# Substitutions in a minibinder against the sulfhydryl oxidase ALR

A tyrosine near the end of a helix marked the binding site on ALR, a metazoan FAD-linked sulfhydryl oxidase. Around it lay a polar loop, an arginine and an aspartate-bearing stretch near the C-terminus, all facing an 88-residue helical minibinder. The structures and effects described here were computed with a structural model, so they are plausible predictions that no measurement has verified.

Target sequence: MPSHEEEDKPCRACTDFKTWAKQQKPKKITISPPNEPSLQKRKDCPLDKDELGRSTWGLLHSMASYYPEKPTTSQSQDMAKFFNIFAQFYPCEPCALDFQEDIKKNPPKTKSREELAKWLCERHNTVNIKLDKPVFDCSKVHERWLDGWSDGSCD

Starting binder sequence: GLREFREQLATAARDRLDFEARAEKRFRRRLAKRLAEGLTREDLAELVRLYRADLRFIMGRHRINVRAAIEEFERDVAEARRTGRPLN

The predicted pose of the binder on its target:
């Protein structure tokens, strides 16, 4: 019985990507030339800008969700340094420069998990507004990025 | 200092328990949904596998945080020995 879960639902916290062994049933009956290109997009392609943004926010919000409530001094300093370095290397230059400026005015709040998660959500909304996207309700940040929606739709 | 070390360990323990409670709640929600839909043995095995993966992930994060607290405390002890200052 093959077990496939080709779902890209971001609410699964510890997804286990099942390796499938290829079970090939060779078709040795006919040889015909291919005459129709496949319209199905491959899943192992470079990310476009929207896909990169979604993946990046998913990573950053996951890091914030699992950040300790009482970090060590080194953890706090390193997390703040991480965001400053990340802003230098994000591959969309206008995006990176905007984020650098925003976090210069609003330095990372790394004293606790709750402060970091809220801070990141607020930075995310700055980008949402610039892109004419809806503003996210930051009171729901743990529902979106850690627990899953309470209506069970991520389950 | 010693006070901060104790606070960090106590907080790490509370964080672990909180995340374990979240993992159990997620497991119960998924189980209830599948019971309503007709739970199979394969469904149950998958839900248990996901729950165990959550617990392993939580324990890994806990070990990282405890190690960080111990390493910070070891640096505090080394500093106290170099300067002659008492720990706190």
């Amino acid at each position: 019985m093959p077990s496939h879960e080709e779902e890209d639902k971001p609410c699964r916290a510890c997804t286990d990507f099942k390796t499938w062994a290829k079970q090939q049933k060779p078709k040795k009956i006919t040889i015909s030339p291919p005459n129709e290109p496949s319209l199905q997009k491959r899943k192992d392609c470079p990310l476009d800008k929207d896909e990169l943004g979604r993946s990046t926010w998913g990573l950053l919000h996951s890091m914030a969700s699992y950040y300790p409530e009482k970090p060590t001094t080194s953890q706090s300093q390193d997390m703040a340094k991480f965001f400053n370095i990340f802003a230098q290397f994000y591959p969309c230059e206008p995006c990176a420069l905007d984020f650098q400026e925003d976090i210069k005015k609003n330095p990372p709040k790394t004293k606790s998990r709750e402060e970091l998660a809220k801070w990141l959500c607020e930075r995310h909304n700055t980008v949402n507004i610039k892109l004419d996207k809806p503003v996210f309700d930051c009171s729901k940040v743990h529902e979106r990025w850690l627990d899953g929606w309470s209506d069970g739709s991520c389950d | 200092g010693l006070r901060e070390f104790r606070e960090q360990l106590a907080t790490a323990a509370r964080d672990r328990l909180d995340f374990e409670a979240r993992a159990e709640k997620r497991f119960r929600r998924r189980l209830a949904k599948r019971l309503a839909e007709g739970l199979t043995r394969e469904d149950l095995a998958e839900l248990v596998r996901l729950y165990r993966a959550d617990l392993r992930f939580i324990m890994g994060r806990h070990r990282i945080n405890v190690r960080a607290a111990i390493e910070e405390f070891e640096r505090d002890v080394a500093e106290a020995r170099r300067t002659g200052r008492p720990l706190n």

The binder's first helix ran from the target's E69 and K70, past Y66 and R113, to L146, D147 and D155. Its second helix crossed the target's Y66 and followed the segment from P68 to Q75. Each step altered the best design so far, called the baseline, and was judged against it.

1. F19R replaced a first-helix phenylalanine that rested against the target's Y66 and L146. The substitution was predicted to diminish binding and was not kept. The variant could not be placed reliably on the target, so its contacts were unknown. A charged guanidinium group was probably a poor substitute for a nonpolar ring beside a tyrosine and a leucine.

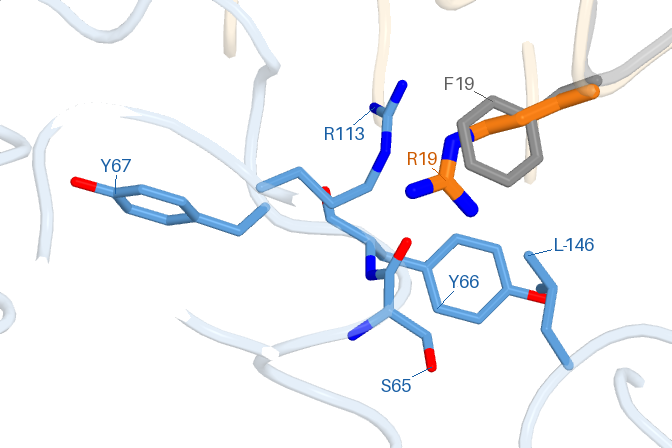
F19R is overlaid on the baseline pose, with the old side chain in gray, the new one in orange, and target residues including Y66, R113 and L146 in blue. In every panel, a dashed line is a polar contact in that particular model; the description keeps to bonds found in a majority of the models.

2. D54I/A69Q changed the second helix, where D54 had no consistent contact with the target and A69 only grazed the target's T72. Together they were predicted to diminish binding sharply, and the baseline stood. No dependable bound arrangement emerged. The sparse original contacts did not explain so large a loss, and neither substitution could be blamed alone.

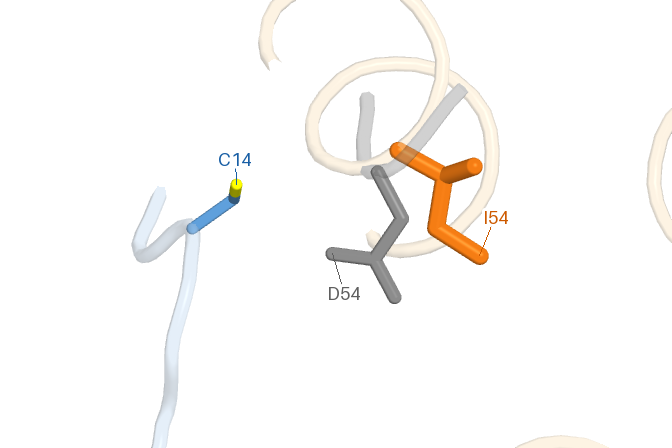
D54I is overlaid on the baseline pose near the target's C14.

3. R29L removed a first-helix arginine that hydrogen-bonded to the backbone of the target's D147 and lay against its D155 in a salt bridge. Predicted binding was essentially unchanged, and R29 stayed. Leucine made only glancing contact with D155. The lost polar bonds may have been worth little on balance, as often happens at surfaces where water competes for the same groups.

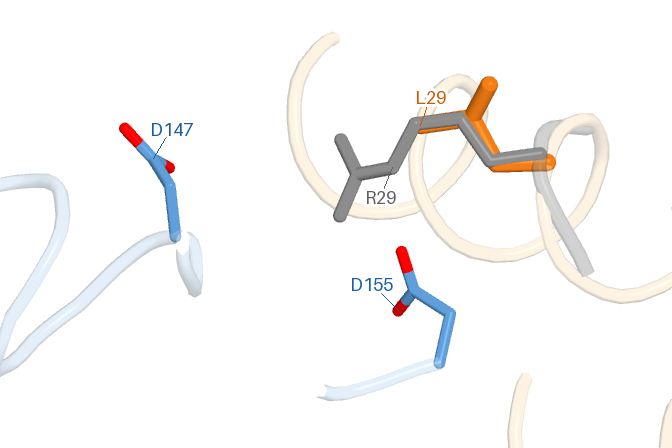
R29L is shown with the target's D147 and D155.

4. R22K exchanged one basic residue for another in the first helix, where the arginine touched the target's L146 and formed a salt bridge with its D147. This left predicted binding about the same, so the baseline was retained. Lysine gave up the L146 contact but settled against D147 and preserved the bridge, suggesting that either positive side chain could serve here.

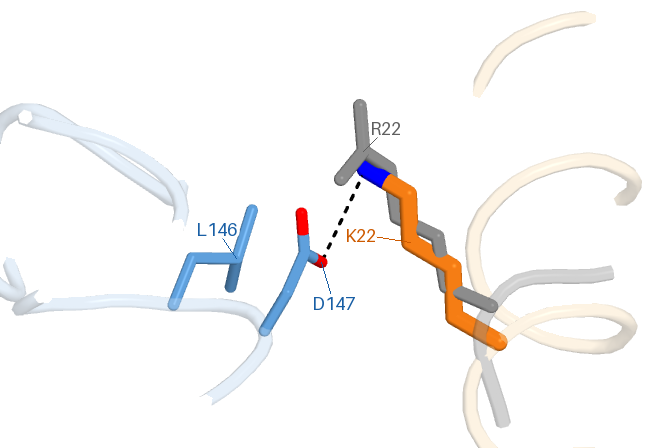
R22K appears beside the target's L146 and D147.

5. D15H altered a first-helix aspartate that hydrogen-bonded to the backbone of the target's E69 and paired with its R113. Histidine was predicted to diminish binding and was set aside. The model gave no trustworthy placement for this variant. A compact carboxylate can accept a backbone hydrogen bond while attracting an arginine, a double role that the larger, mostly neutral imidazole was unlikely to fill.

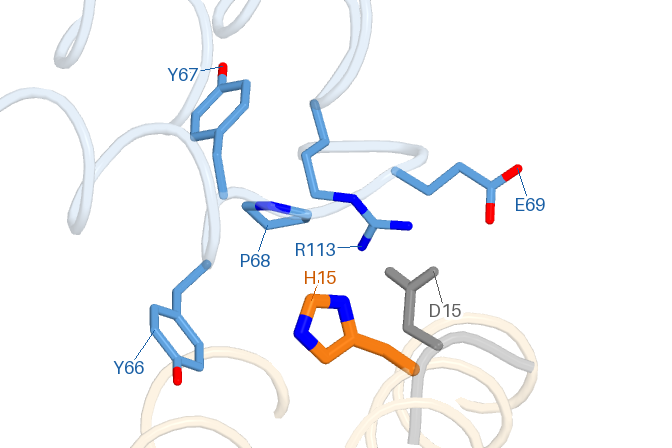
D15H is shown among the target's Y66, P68, E69 and R113.

6. R30E reversed the charge of a first-helix residue lying against the target's D155. The reversal was predicted to diminish binding, and arginine remained. Although the variant's position on the target was uncertain, repulsion between glutamate and D155 offered a reasonable explanation. Introducing a negative charge near this acidic terminus may have cost more than simply removing a positive one, as step 3 had done next door.

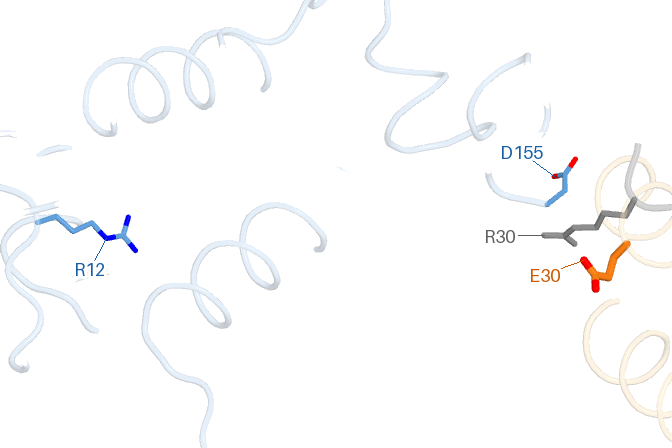
R30E is drawn with the target's R12 and D155.

7. F57R put arginine in place of a second-helix phenylalanine that leaned on the target's Y66. Binding was predicted to hold roughly steady, and the baseline did not change. Arginine still lay against Y66 and also hydrogen-bonded to it, which perhaps compensated for the lost ring. The same exchange had fared worse at position 19, so two phenylalanines touching one tyrosine were not equally replaceable.

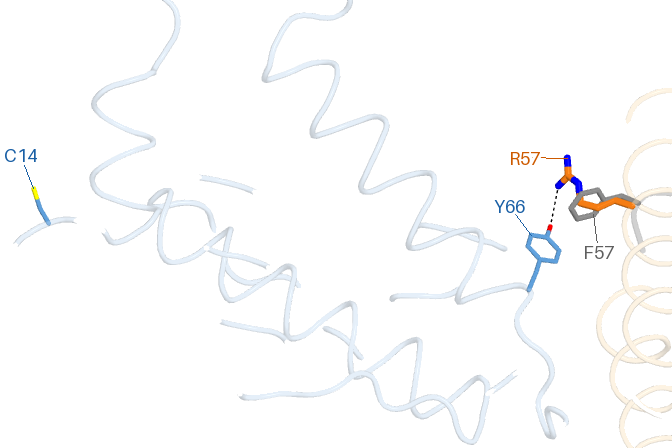
F57R appears with the target's C14 and Y66.

8. E7D shortened an acidic side chain early in the first helix, where glutamate just brushed the target's K70. No appreciable change in binding was predicted, and E7 was retained. Aspartate made closer contact with K70 and formed a salt bridge to it. The cost of desolvating and restraining a flexible lysine may have cancelled the benefit of that ion pair.

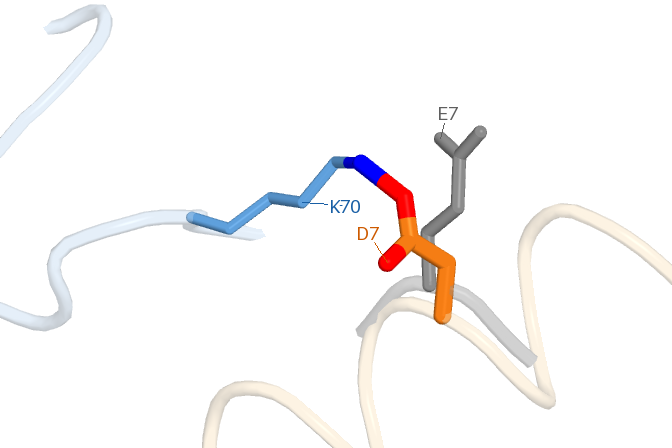
E7D is shown beside the target's K70.

9. E46M/D54T removed two acidic groups from the second helix, where E46 had only marginal contact with the target's K18 and D54 had no stable partner on the target. The pair was predicted to diminish binding greatly and was dropped. The resulting complex was too uncertain to interpret. Both this step and step 2 replaced D54, hinting at a role in the binder's own fold or charge balance, but that residue was never changed alone.

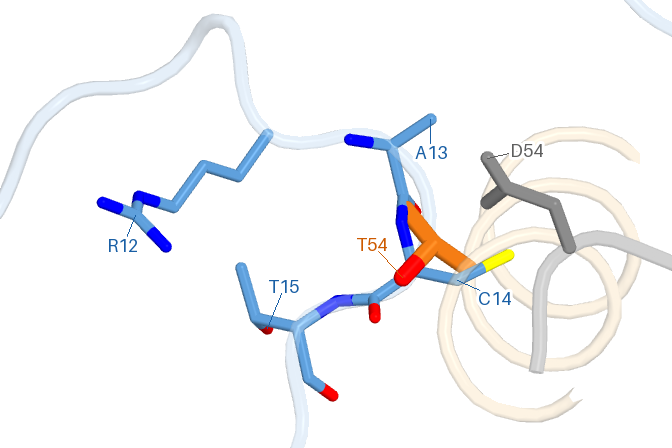
D54T is superimposed on the baseline pose near the target's R12, A13, C14 and T15.

10. E4Q/D15A neutralized two first-helix residues. E4 made no lasting contact with the target, whereas D15 engaged the target's E69 backbone and R113. These substitutions were predicted to diminish binding, and neither was carried forward. No reliable binding geometry was found. Loss of the D15 carboxylate was the likelier cause, in keeping with step 5, although a contribution from E4Q could not be excluded.

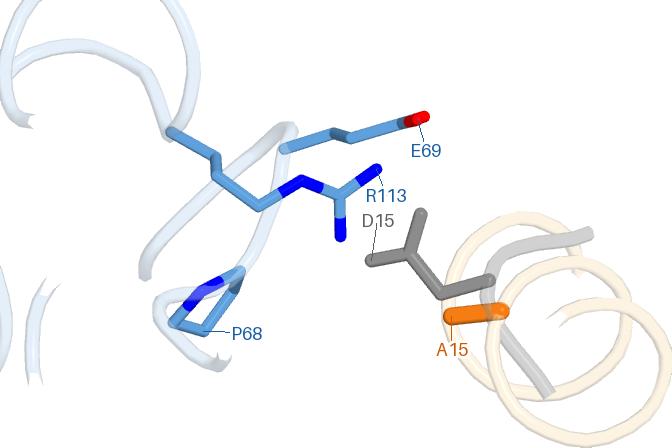
D15A is drawn with the target's P68, E69 and R113.

11. R49Q replaced a second-helix arginine that formed a salt bridge with the target's D16 but also sat near its positively charged K18. Predicted binding stayed about level, leaving the baseline in place. Glutamine had no persistent contact with the target. An attraction and a repulsion had apparently been removed together, with little net effect.

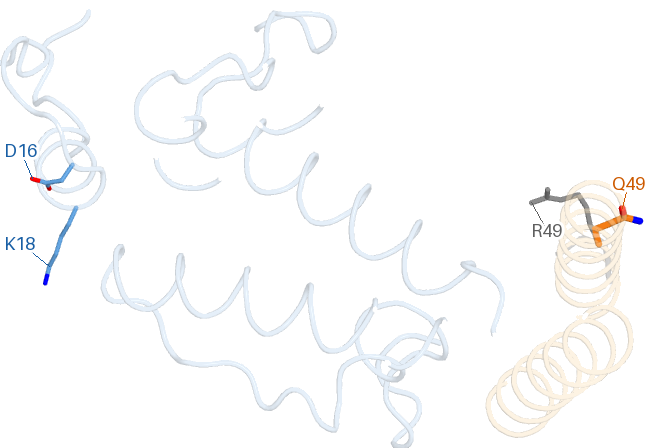
R49Q appears with the target's D16 and K18.

12. F57M exchanged the second-helix phenylalanine beside the target's Y66 for methionine. This substitution was predicted to boost binding, and the variant became the baseline. Methionine touched the same tyrosine, so no new partner accounted for the gain. It may have fitted the ring better by being both flexible and nonpolar, whereas phenylalanine was more rigid and arginine carried a charge.

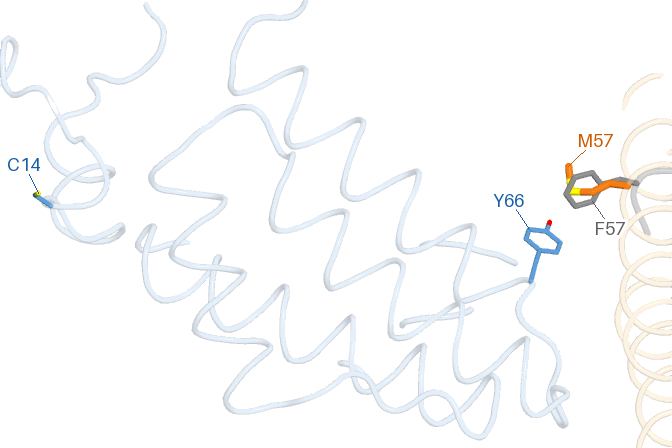
F57M is shown with the target's C14 and Y66.

13. D15W/F19A changed neighboring turns of the first helix. In the new baseline, D15 still bonded to the target's E69 backbone and R113, while F19 nestled against the target's Y66, R113 and L146. The combination was predicted to diminish binding severely and was rejected. The model could not settle on a bound position. Tryptophan probably added bulk where a small anion had fitted, while alanine left a nonpolar surface uncovered. Their shares of the loss could not be separated, though each position had already been sensitive to a single substitution.

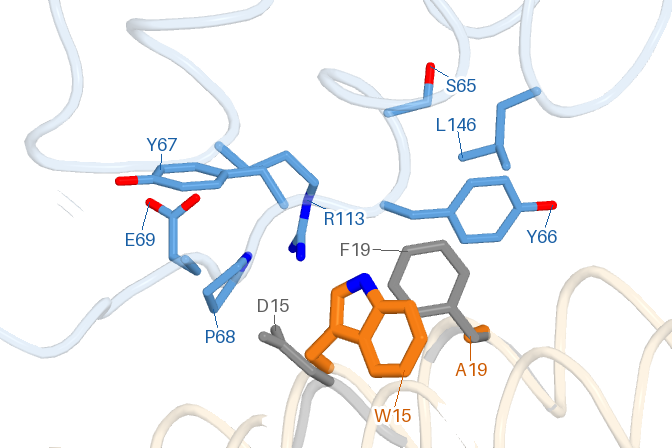
D15W/F19A is overlaid on the baseline pose among the target's Y66, E69, R113 and L146.

14. R6L/M57F replaced a first-helix arginine that had no regular target contact and restored phenylalanine where methionine met the target's Y66. The change was predicted to diminish binding, so R6 and M57 stayed. L6 likewise found no steady partner, and F57 again rested on Y66. Reversal of step 12 was the simplest explanation, although R6L was not examined separately.

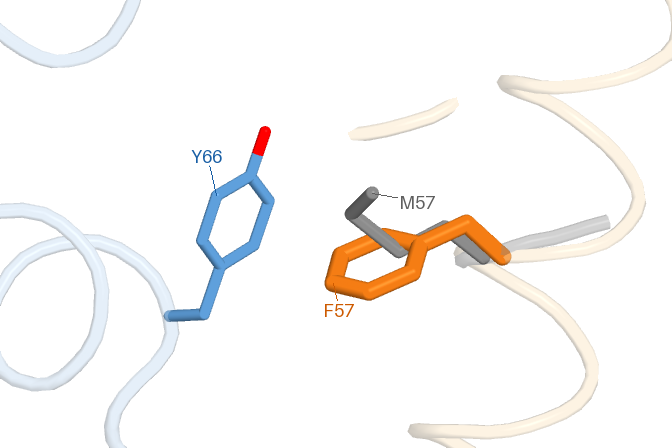
M57F is drawn beside the target's Y66.

15. R61I substituted isoleucine for a second-helix arginine, one turn from M57, that only skimmed the target's Y66. Isoleucine was predicted to boost binding strongly and joined M57 in the baseline. It packed against Y66, turning a marginal contact into a substantial one. A compact hydrocarbon side chain could presumably cover the aromatic ring without the cost of drawing a charge out of water.

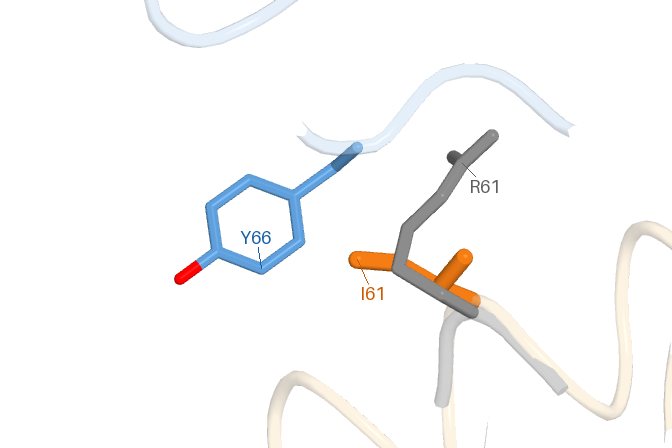
R61I appears next to the target's Y66.

16. T11A/E24R altered the first helix, where T11 touched the target's E69 and K70 and E24 had no sustained target contact. The pair was predicted to boost binding, and both substitutions were kept. A11 touched only K70, R24 gained no steady partner, and the binder's F19 lost its contact with the target's L146. These contacts did not explain the gain. Alanine might have stabilized the helix, or arginine might have improved long-range attraction to the target's acidic residues, but neither effect was isolated.

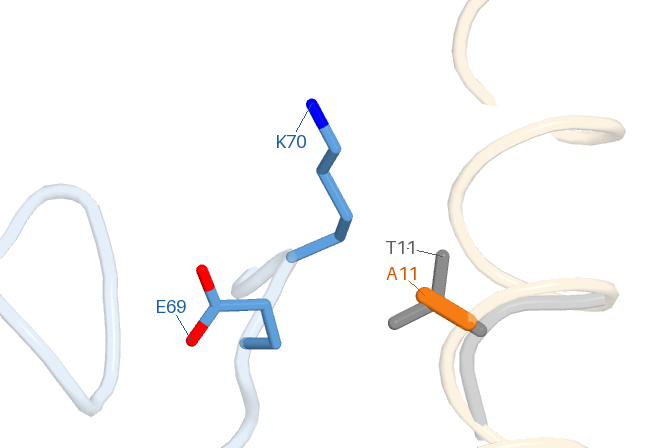
T11A is shown with the target's E69 and K70.

The best design of the series carried T11A/E24R/F57M/R61I, which together were predicted to boost binding greatly over the starting design.

Final binder sequence: GLREFREQLAAAARDRLDFEARARKRFRRRLAKRLAEGLTREDLAELVRLYRADLRMIMGIHRINVRAAIEEFERDVAEARRTGRPLN

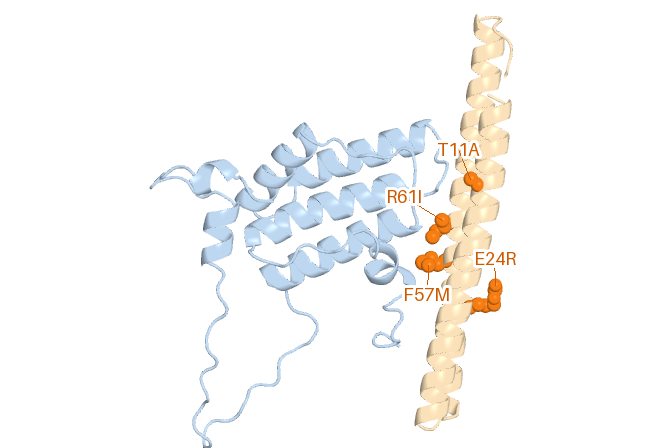
The whole final complex is shown with the target in pale blue, the binder in pale orange, and the side chains that differ from the start as orange spheres.

Taken together, the predictions favored nonpolar side chains around the target's Y66: phenylalanine at binder position 19, flexible methionine at 57 and branched isoleucine at 61. Beside this cluster they favored aspartate at 15, reaching both the target's E69 backbone and R113. Alanine at 11 and arginine at 24 were supported only as a pair.

Toward the target's D147 and D155, the preferred design presented a basic face that included R22, R29, R30 and K33, although lysine at 22 and leucine at 29 were each tolerated. The binder's N65, E72 and R75 hydrogen-bonded to the target's Q75, T73 backbone and S74, respectively, but were never varied. Gaining a salt bridge at binder position 7 or losing one at 49 made little predicted difference.

The predictions argued against arginine at 19, an acid at 30 and loss of the carboxylate at 15, and more tentatively against replacing D54. They favored a binder that covered the target's tyrosine with well-fitting nonpolar groups while keeping the neighboring polar anchor intact.